# Fitting a minibinder to a Paramecium peptidase-like protein

The surface this binder covers is mostly loops, with a few helical residues among them. It offers exposed hydrophobic side chains, backbone groups open to hydrogen bonding, and a mix of acids and lysines. It belongs to a peptidase C39-like domain-containing protein from Paramecium, and the binder is a helical miniprotein of 73 residues.

Target sequence: MGSFKYTVLILILLSTYGWGYKLRSITAYQNCDIKWGKEQLNNNSSKTICSNGSLLSCLSMILQTSSKPINSRAVNPAVLNKYLMNNNGYKQGDEINFSALSNIGVVFVKTVSDLKQAQDYFNSNHYIVLNLNYGKNYGVLIGFDDSDKSNVAYYINNPIVPSQTKVEAKDISVAIIFKAL

Starting binder: SAEEREEIDEANAPNMADFFAEADGVTLTPEQRQELVEIYLEIAREAGPGASFGELYDLFDKAAAEYFRRIQQ

Folding the sequences together gives this model.
């Protein structure tokens, strides 16, 4: 029995039992990127992708991560903004009509305030957009650590505040559930 | 909390300063960049923890434009 065999077994066990969670690899975009941040949200809006594009950017990250191109173009916030403008994807100003996404391979499932439901959907291969209490902002859930059931840590890609990588239940108003087809 | 919001604004302020300067084609010295960061933080503090990022953007857009005019004279 070589020490190498025990070392490999220990590393395998630690990788499967010693880690509380695994972060999902989800594309991260920023609202305030010069490539798209000055672009007006919907041609008739005074709002820009930088100023109000958090939800647009979150949806772009989901589409890109799930390999859902638009007209053979990889999705980013500018590409998605143009698609929505041309496909009845805006209801009023910058309000996104989620039904427009189904034609490009992402389906709105539901909105929940019960974060345990959001966890269950996340674990069953859904994408979760968290509506955050501060700033009328959104982040894409990339993982959670529920080792402390009284204080679950939610890990996010936040397109307007990229350095905010973790939030708690008190920071979240609702979770918006999407499925990639 | 107000403390958590302040940490978020502090982290975001350099990004906002850099974005607005690049968008307007303005090159900032390190001192000017820091002055613009402080302008953003004062706006965020006065607006309070309930303000949206869109509201901060609108307030900062005006303040940044005024700052750029001042330093380019």
């Amino acid at each position: 029995m070589g020490s190498f065999k025990y070392t490999v077994l220990i590393l395998i066990l630690l990788s499967t039992y010693g880690w509380g969670y695994k972060l999902r690899s989800i594309t991260a975009y920023q609202n305030c990127d010069i490539k798209w941040g000055k672009e007006q949200l919907n041609n008739n809006s005074s709002k820009t992708i930088c100023s109000n594009g958090s939800l647009l950017s979150c949806l772009s990250m989901i589409l890109q991560t799930s390999s859902k191109p638009i007209n053979s173009r990889a999705v980013n916030p500018a590409v998605l903004n143009k698609y929505l403008m041309n496909n009845n994807g805006y209801k009023q100003g910058d309000e996104i009509n989620f039904s427009a996404l189904s034609n490009i391979g992402v389906v709105f499932v539901k909105t929940v305030s019960d974060l345990k439901q959001a966890q269950d959907y996340f674990n069953s291969n859904h994408y979760i957009v968290l509506n955050l209490n501060y700033g009328k902002n959104y982040g894409v859930l990339i993982g959670f650590d529920d080792s402390d059931k009284s204080n679950v840590a939610y890990y996010i890609n936040n397109p307007i505040v990229p350095s905010q990588t973790k939030v708690e239940a008190k920071d979240i108003s609702v979770a918006i559930i999407f499925k990639a087809l | 909390s107000a403390e958590e919001r302040e940490e978020i604004d502090e982290a975001n302020a350099p990004n906002m300063a850099d974005f607005f300067a690049e968008a307007d084609g303005v090159t900032l010295t390190p001192e000017q960049r820091q002055e613009l960061v402080e302008i953003y933080l004062e706006i965020a503090r006065e607006a309070g923890p309930g303000a949206s990022f869109g509201e901060l953007y609108d307030l900062f857009d005006k303040a940044a434009a005024e700052y750029f005019r001042r330093i380019q004279q």

Every structure and binding outcome here is a computed prediction, not a measurement. Each variant is built from and compared with the current lead, the best design so far.

## Around the start of helix 3 and along helix 1

The first variant pairs S52G with Y57R. Binder S52 sits in the loop before helix 3, against target K136, while Y57, on that helix, rests on target C50 and S51. With these replacements, predicted binding weakens sharply, and no reliable pose emerges. Glycine may loosen the loop, or arginine may be a poor substitute for the ring.

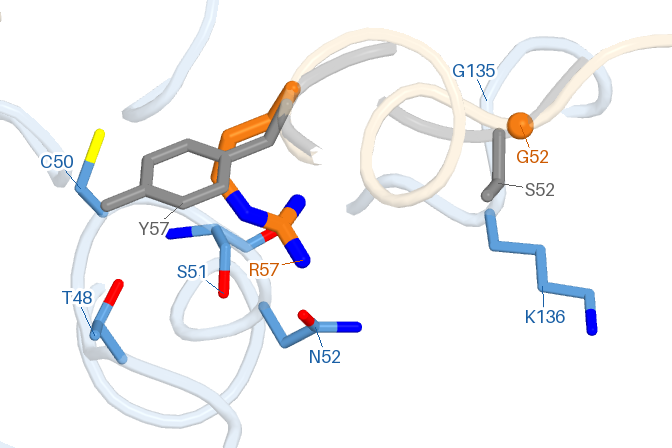
S52G and Y57R are overlaid on the earlier pose near target C50, S51 and K136, with old side chains gray, new ones orange and target residues blue. Here and below, any dashes link polar atoms that lie close in one sampled model; the discussion ignores those that don't recur across predictions.

E4Y and E22Y replace two glutamates on helix 1. E4 forms a salt bridge with target K170 but lies near the like-charged D171, and E22 touches target I34. As a variant of the current lead, this is a weaker predicted binder. Y4 meets target Y134 and D171 and hydrogen bonds to Q164, and Y22 stays on target I34. However, binder I8 leaves target Y134 and binder F53 loses its backbone hydrogen bond to target G135, which may outweigh the gains.

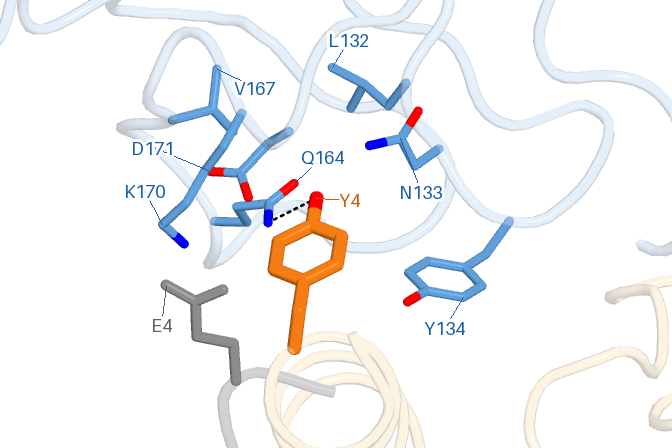
E4Y is shown with target Y134, Q164, K170 and D171.

A51L enlarges a loop residue that grazes target G135, and Y57F removes the hydroxyl from the ring on target C50 and S51. This variant is predicted to bind much worse, with no dependable placement. Crowding in the loop or loss of the hydroxyl could be responsible.

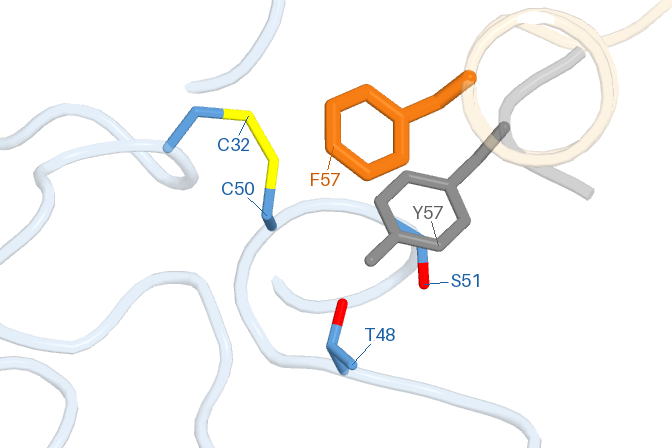
Y57F appears beside target C32, T48, C50 and S51.

E22Q neutralizes the side chain on target I34, while A51D puts a charge near target G135. With this pair, computed binding weakens greatly and the pose is uncertain. Both replacements of A51 accompany large losses, suggesting a need for a small residue, though neither is tested alone.

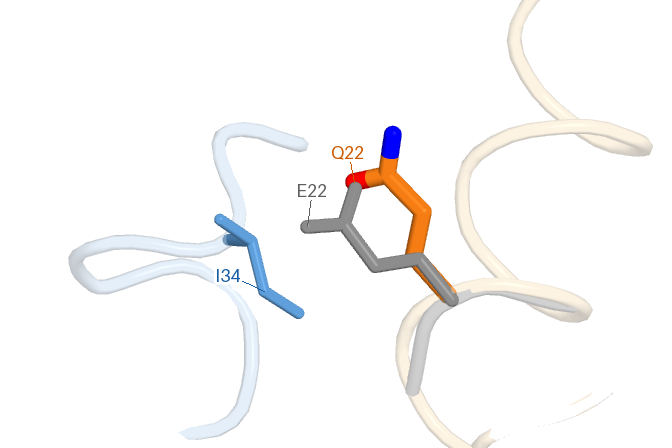
E22Q is overlaid on the earlier pose next to target I34.

## The patch around target G135 and I160

Next come A11L and F53W. A11, on helix 1, only brushes target S163. F53, on helix 3, lies against target G135, N137, I160 and V161. This variant is expected to bind about as effectively as the current lead. W53 keeps those contacts and the backbone bond, and adds a hydrogen bond to the backbone of target Y134, while L11 remains peripheral. The larger ring seems to fit without clear benefit, and neither replacement is kept.

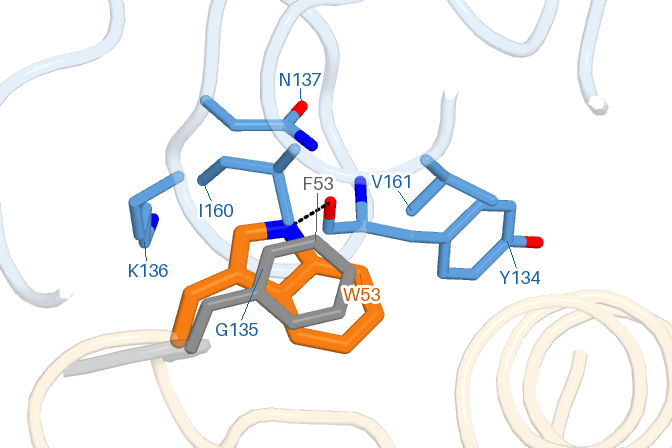
F53W is shown among target Y134, G135, I160 and V161.

N15L changes a helix 1 residue that skims target P162, and F53Q removes the ring from that same patch. The variant binds the target worse in the model. L15 now rests on target P162. Q53 keeps the backbone bond and touches target I160 and V161, but stops packing against G135 and N137. A slim polar side chain probably covers this surface less well.

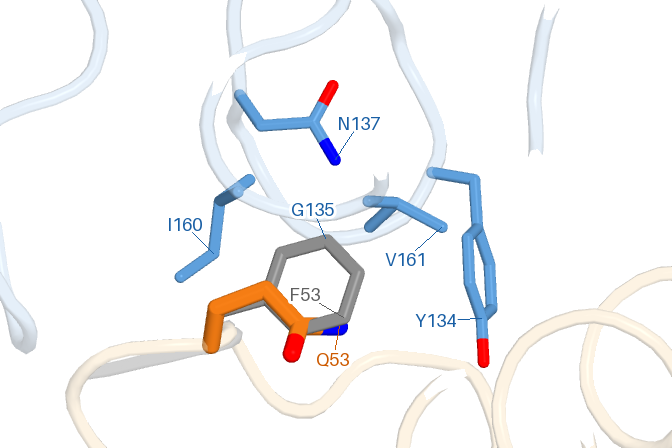
F53Q is drawn with target G135, N137, I160 and V161.

S52T adds a methyl group beside target K136, and F53Y adds a hydroxyl to the ring on target I160 and V161. With both, predicted binding holds roughly steady. Each residue keeps its partners, as expected of conservative changes, and the starting design remains the current lead.

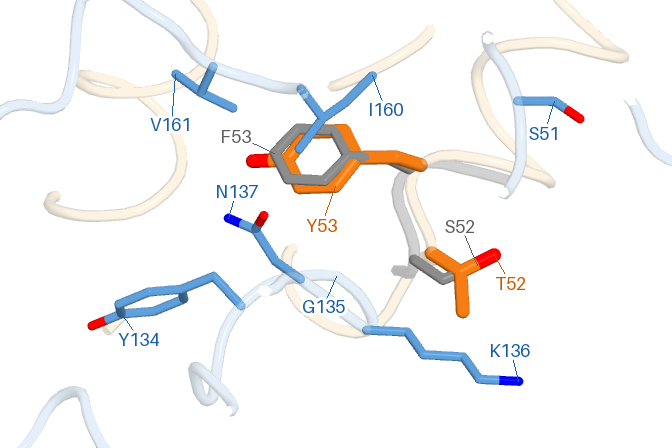
S52T and F53Y appear with target G135, K136, I160 and V161.

## Helix 1 beside target Y134 and D171

E4R reverses the charge facing target K170 and D171, and N12L replaces a polar helix 1 residue on target V161. As a variant of the current lead, this is a stronger predicted binder. R4 forms a salt bridge with target D171 and lies against Y134, while L12 meets target I160. Relief of acid-to-acid repulsion and better hydrophobic contact may both contribute. Both replacements are carried forward.

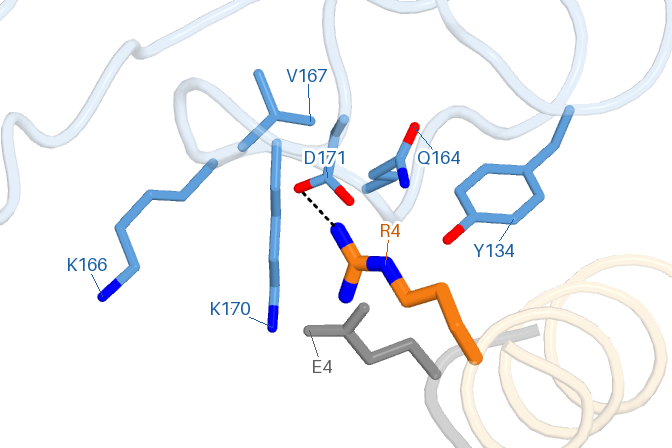
E4R is shown with target Y134, K170 and D171.

R4Q takes away the charge paired with target D171, and I8H changes another side chain touching target Y134. This variant is modelled to bind worse. Q4 hardly reaches target K170 and D171, and H8 contacts target V161 instead of Y134. The missing salt bridge and reduced packing on the tyrosine are both plausible causes.

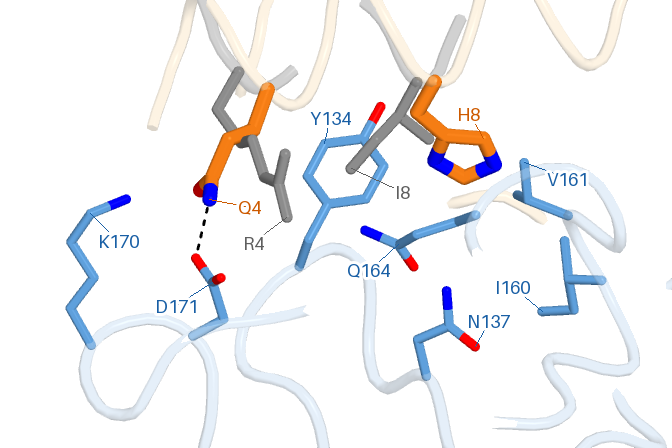
R4Q and I8H appear near target Y134, V161 and D171.

## Contacts around target C32, I34 and C50

S1Q changes the binder's first residue, whose backbone hydrogen bonds to target Y134. It comes with F19Y, at a helix 1 ring lying against target C32, D33, G37, K38 and C50. With these replacements, predicted binding improves. Q1 both packs against and hydrogen bonds to target Y134. Y19 stays in place, touching target I34 and hydrogen bonding to the backbone of K38. Either site could supply the gain, and both replacements join the current lead.

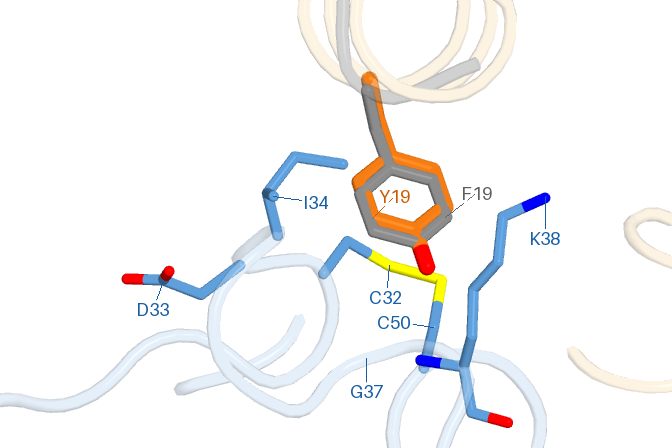
F19Y is drawn among target C32, I34, G37, K38 and C50.

Y19R and F53L replace two rings: Y19, bonded to the backbone of target K38, and F53, which now rests on target C32, S51 and I160. This variant is a far weaker predicted binder than the current lead and has no trustworthy pose. Losing both aromatic surfaces probably removes much of the central packing.

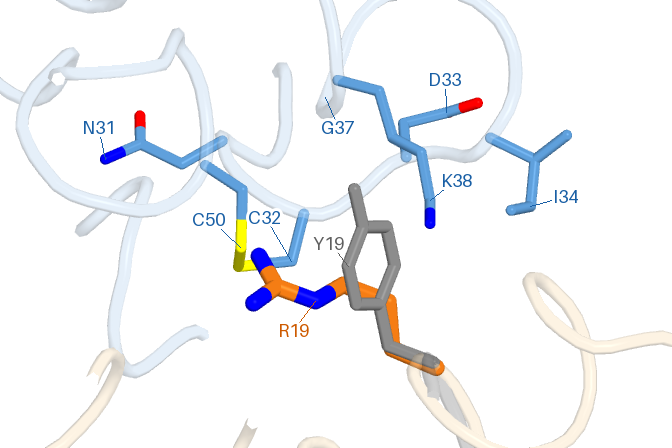
Y19R is overlaid on the earlier pose near target C32, I34, K38 and C50.

R4A trims the arginine on target Y134 and D171, and F53I swaps the ring on target C32, S51 and I160 for a branched chain. The variant is predicted to bind worse. A4 makes no lasting contact, and I53 touches target Y134 and I160 but lacks the backbone bond to G135. Binder R5 and D9 gain hydrogen bonds to target Y134, and binder M16 reaches target C32, apparently without making up the loss.

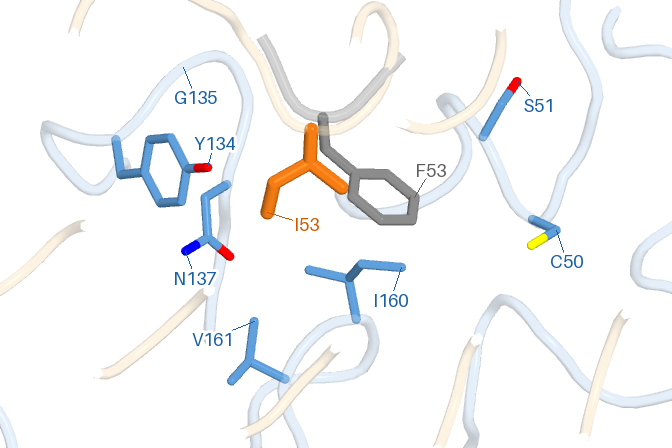
F53I is shown with target S51, Y134, G135 and I160.

N15V and E22M put hydrophobic side chains at the light contact with target P162 and the contact with target I34. With them, modelled binding weakens sharply, leaving no convincing pose. The old contacts do not explain so large a drop, though valine is generally a poor helix former.

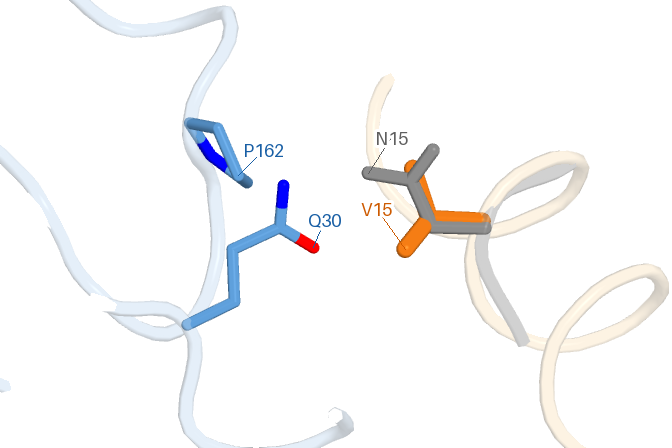
N15V is overlaid on the earlier pose near target Q30 and P162.

F53Y and Y57R alter neighbouring helix 3 rings, one on target C32, S51 and I160, the other on target C50 and S51. As a variant of the current lead, this is a much weaker computed binder, and its placement is unresolved. F53Y is tolerated in an earlier background, whereas both variants carrying Y57R fall steeply, so arginine is the likelier cause.

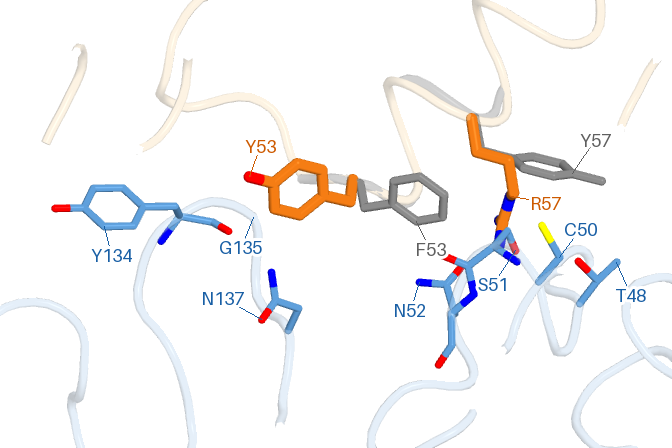
F53Y and Y57R are overlaid on the earlier pose beside target C50, S51 and G135.

Y19V shrinks the residue spanning target C32, I34 and C50, while A23R lengthens a helix 1 residue just within reach of target I34 and K38. This variant is expected to bind far worse, and it cannot be placed with confidence. Valine probably leaves a gap, and arginine may repel target K38.

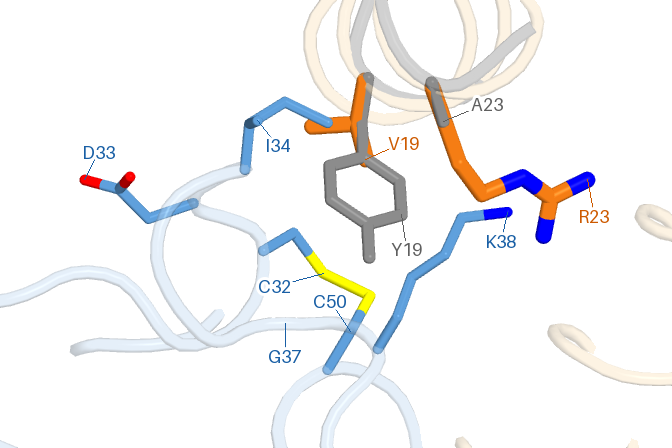
Y19V and A23R are overlaid on the earlier pose with target C32, I34, K38 and C50.

P14R replaces a helix 1 proline with no stable target contact, and A23W enlarges the alanine grazing target I34 and K38. With this pair, predicted binding improves, and both are kept. W23 lies against target I34 and K38, plausibly covering surface that alanine leaves open. R14 makes no steady contact, but removing proline may stabilize the helix. Elsewhere, binder I8 reaches target Q164, binder D9 hydrogen bonds to target Y134, and binder R4 leaves that tyrosine and sits near target K170.

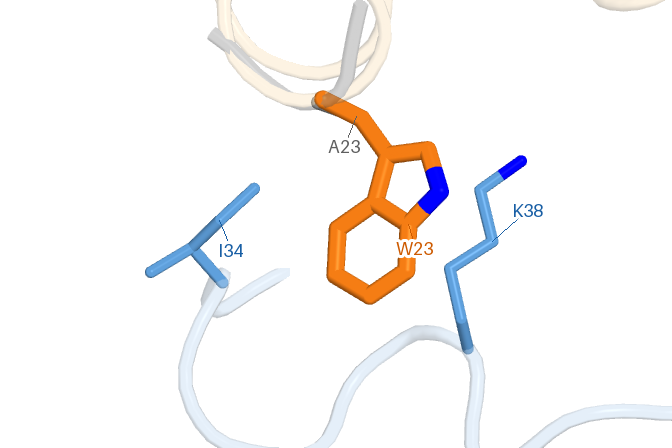
A23W is shown with target I34 and K38.

## The interface as a whole

The best design carries S1Q, E4R, N12L, P14R, F19Y and A23W. It is predicted to bind far better than the start, with a confidently modelled interface.

Final binder: QAERREEIDEALARNMADYFAEWDGVTLTPEQRQELVEIYLEIAREAGPGASFGELYDLFDKAAAEYFRRIQQ

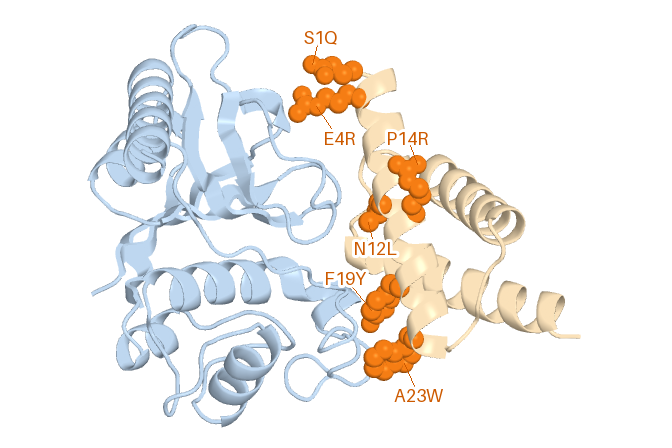
The final complex shows the target in pale blue and the binder in pale orange, with changed side chains as orange spheres.

The predictions favor aromatic binder residues across target C32, I34, K38, C50 and S51. These are a tyrosine at 19 that reaches the target backbone, a tryptophan at 23, a tyrosine at 57, and a ring at 53 with its backbone bonded to target G135. Phenylalanine is enough at 53, where variants of the starting design with tyrosine or tryptophan fare similarly.

Toward the binder's N terminus, they favor hydrophobic residues at 8 and 12 against target Y134 and V161, glutamine at 1, and arginine at 4, which ends up in salt bridges with target E168 and D171. Every gain comes from a pair of replacements, so individual credit remains uncertain.

The predictions disfavor variants that remove the rings at binder positions 19, 53 or 57, shorten R4, or replace A51 or E22. They also argue against adding contacts at the expense of the backbone bond to target G135.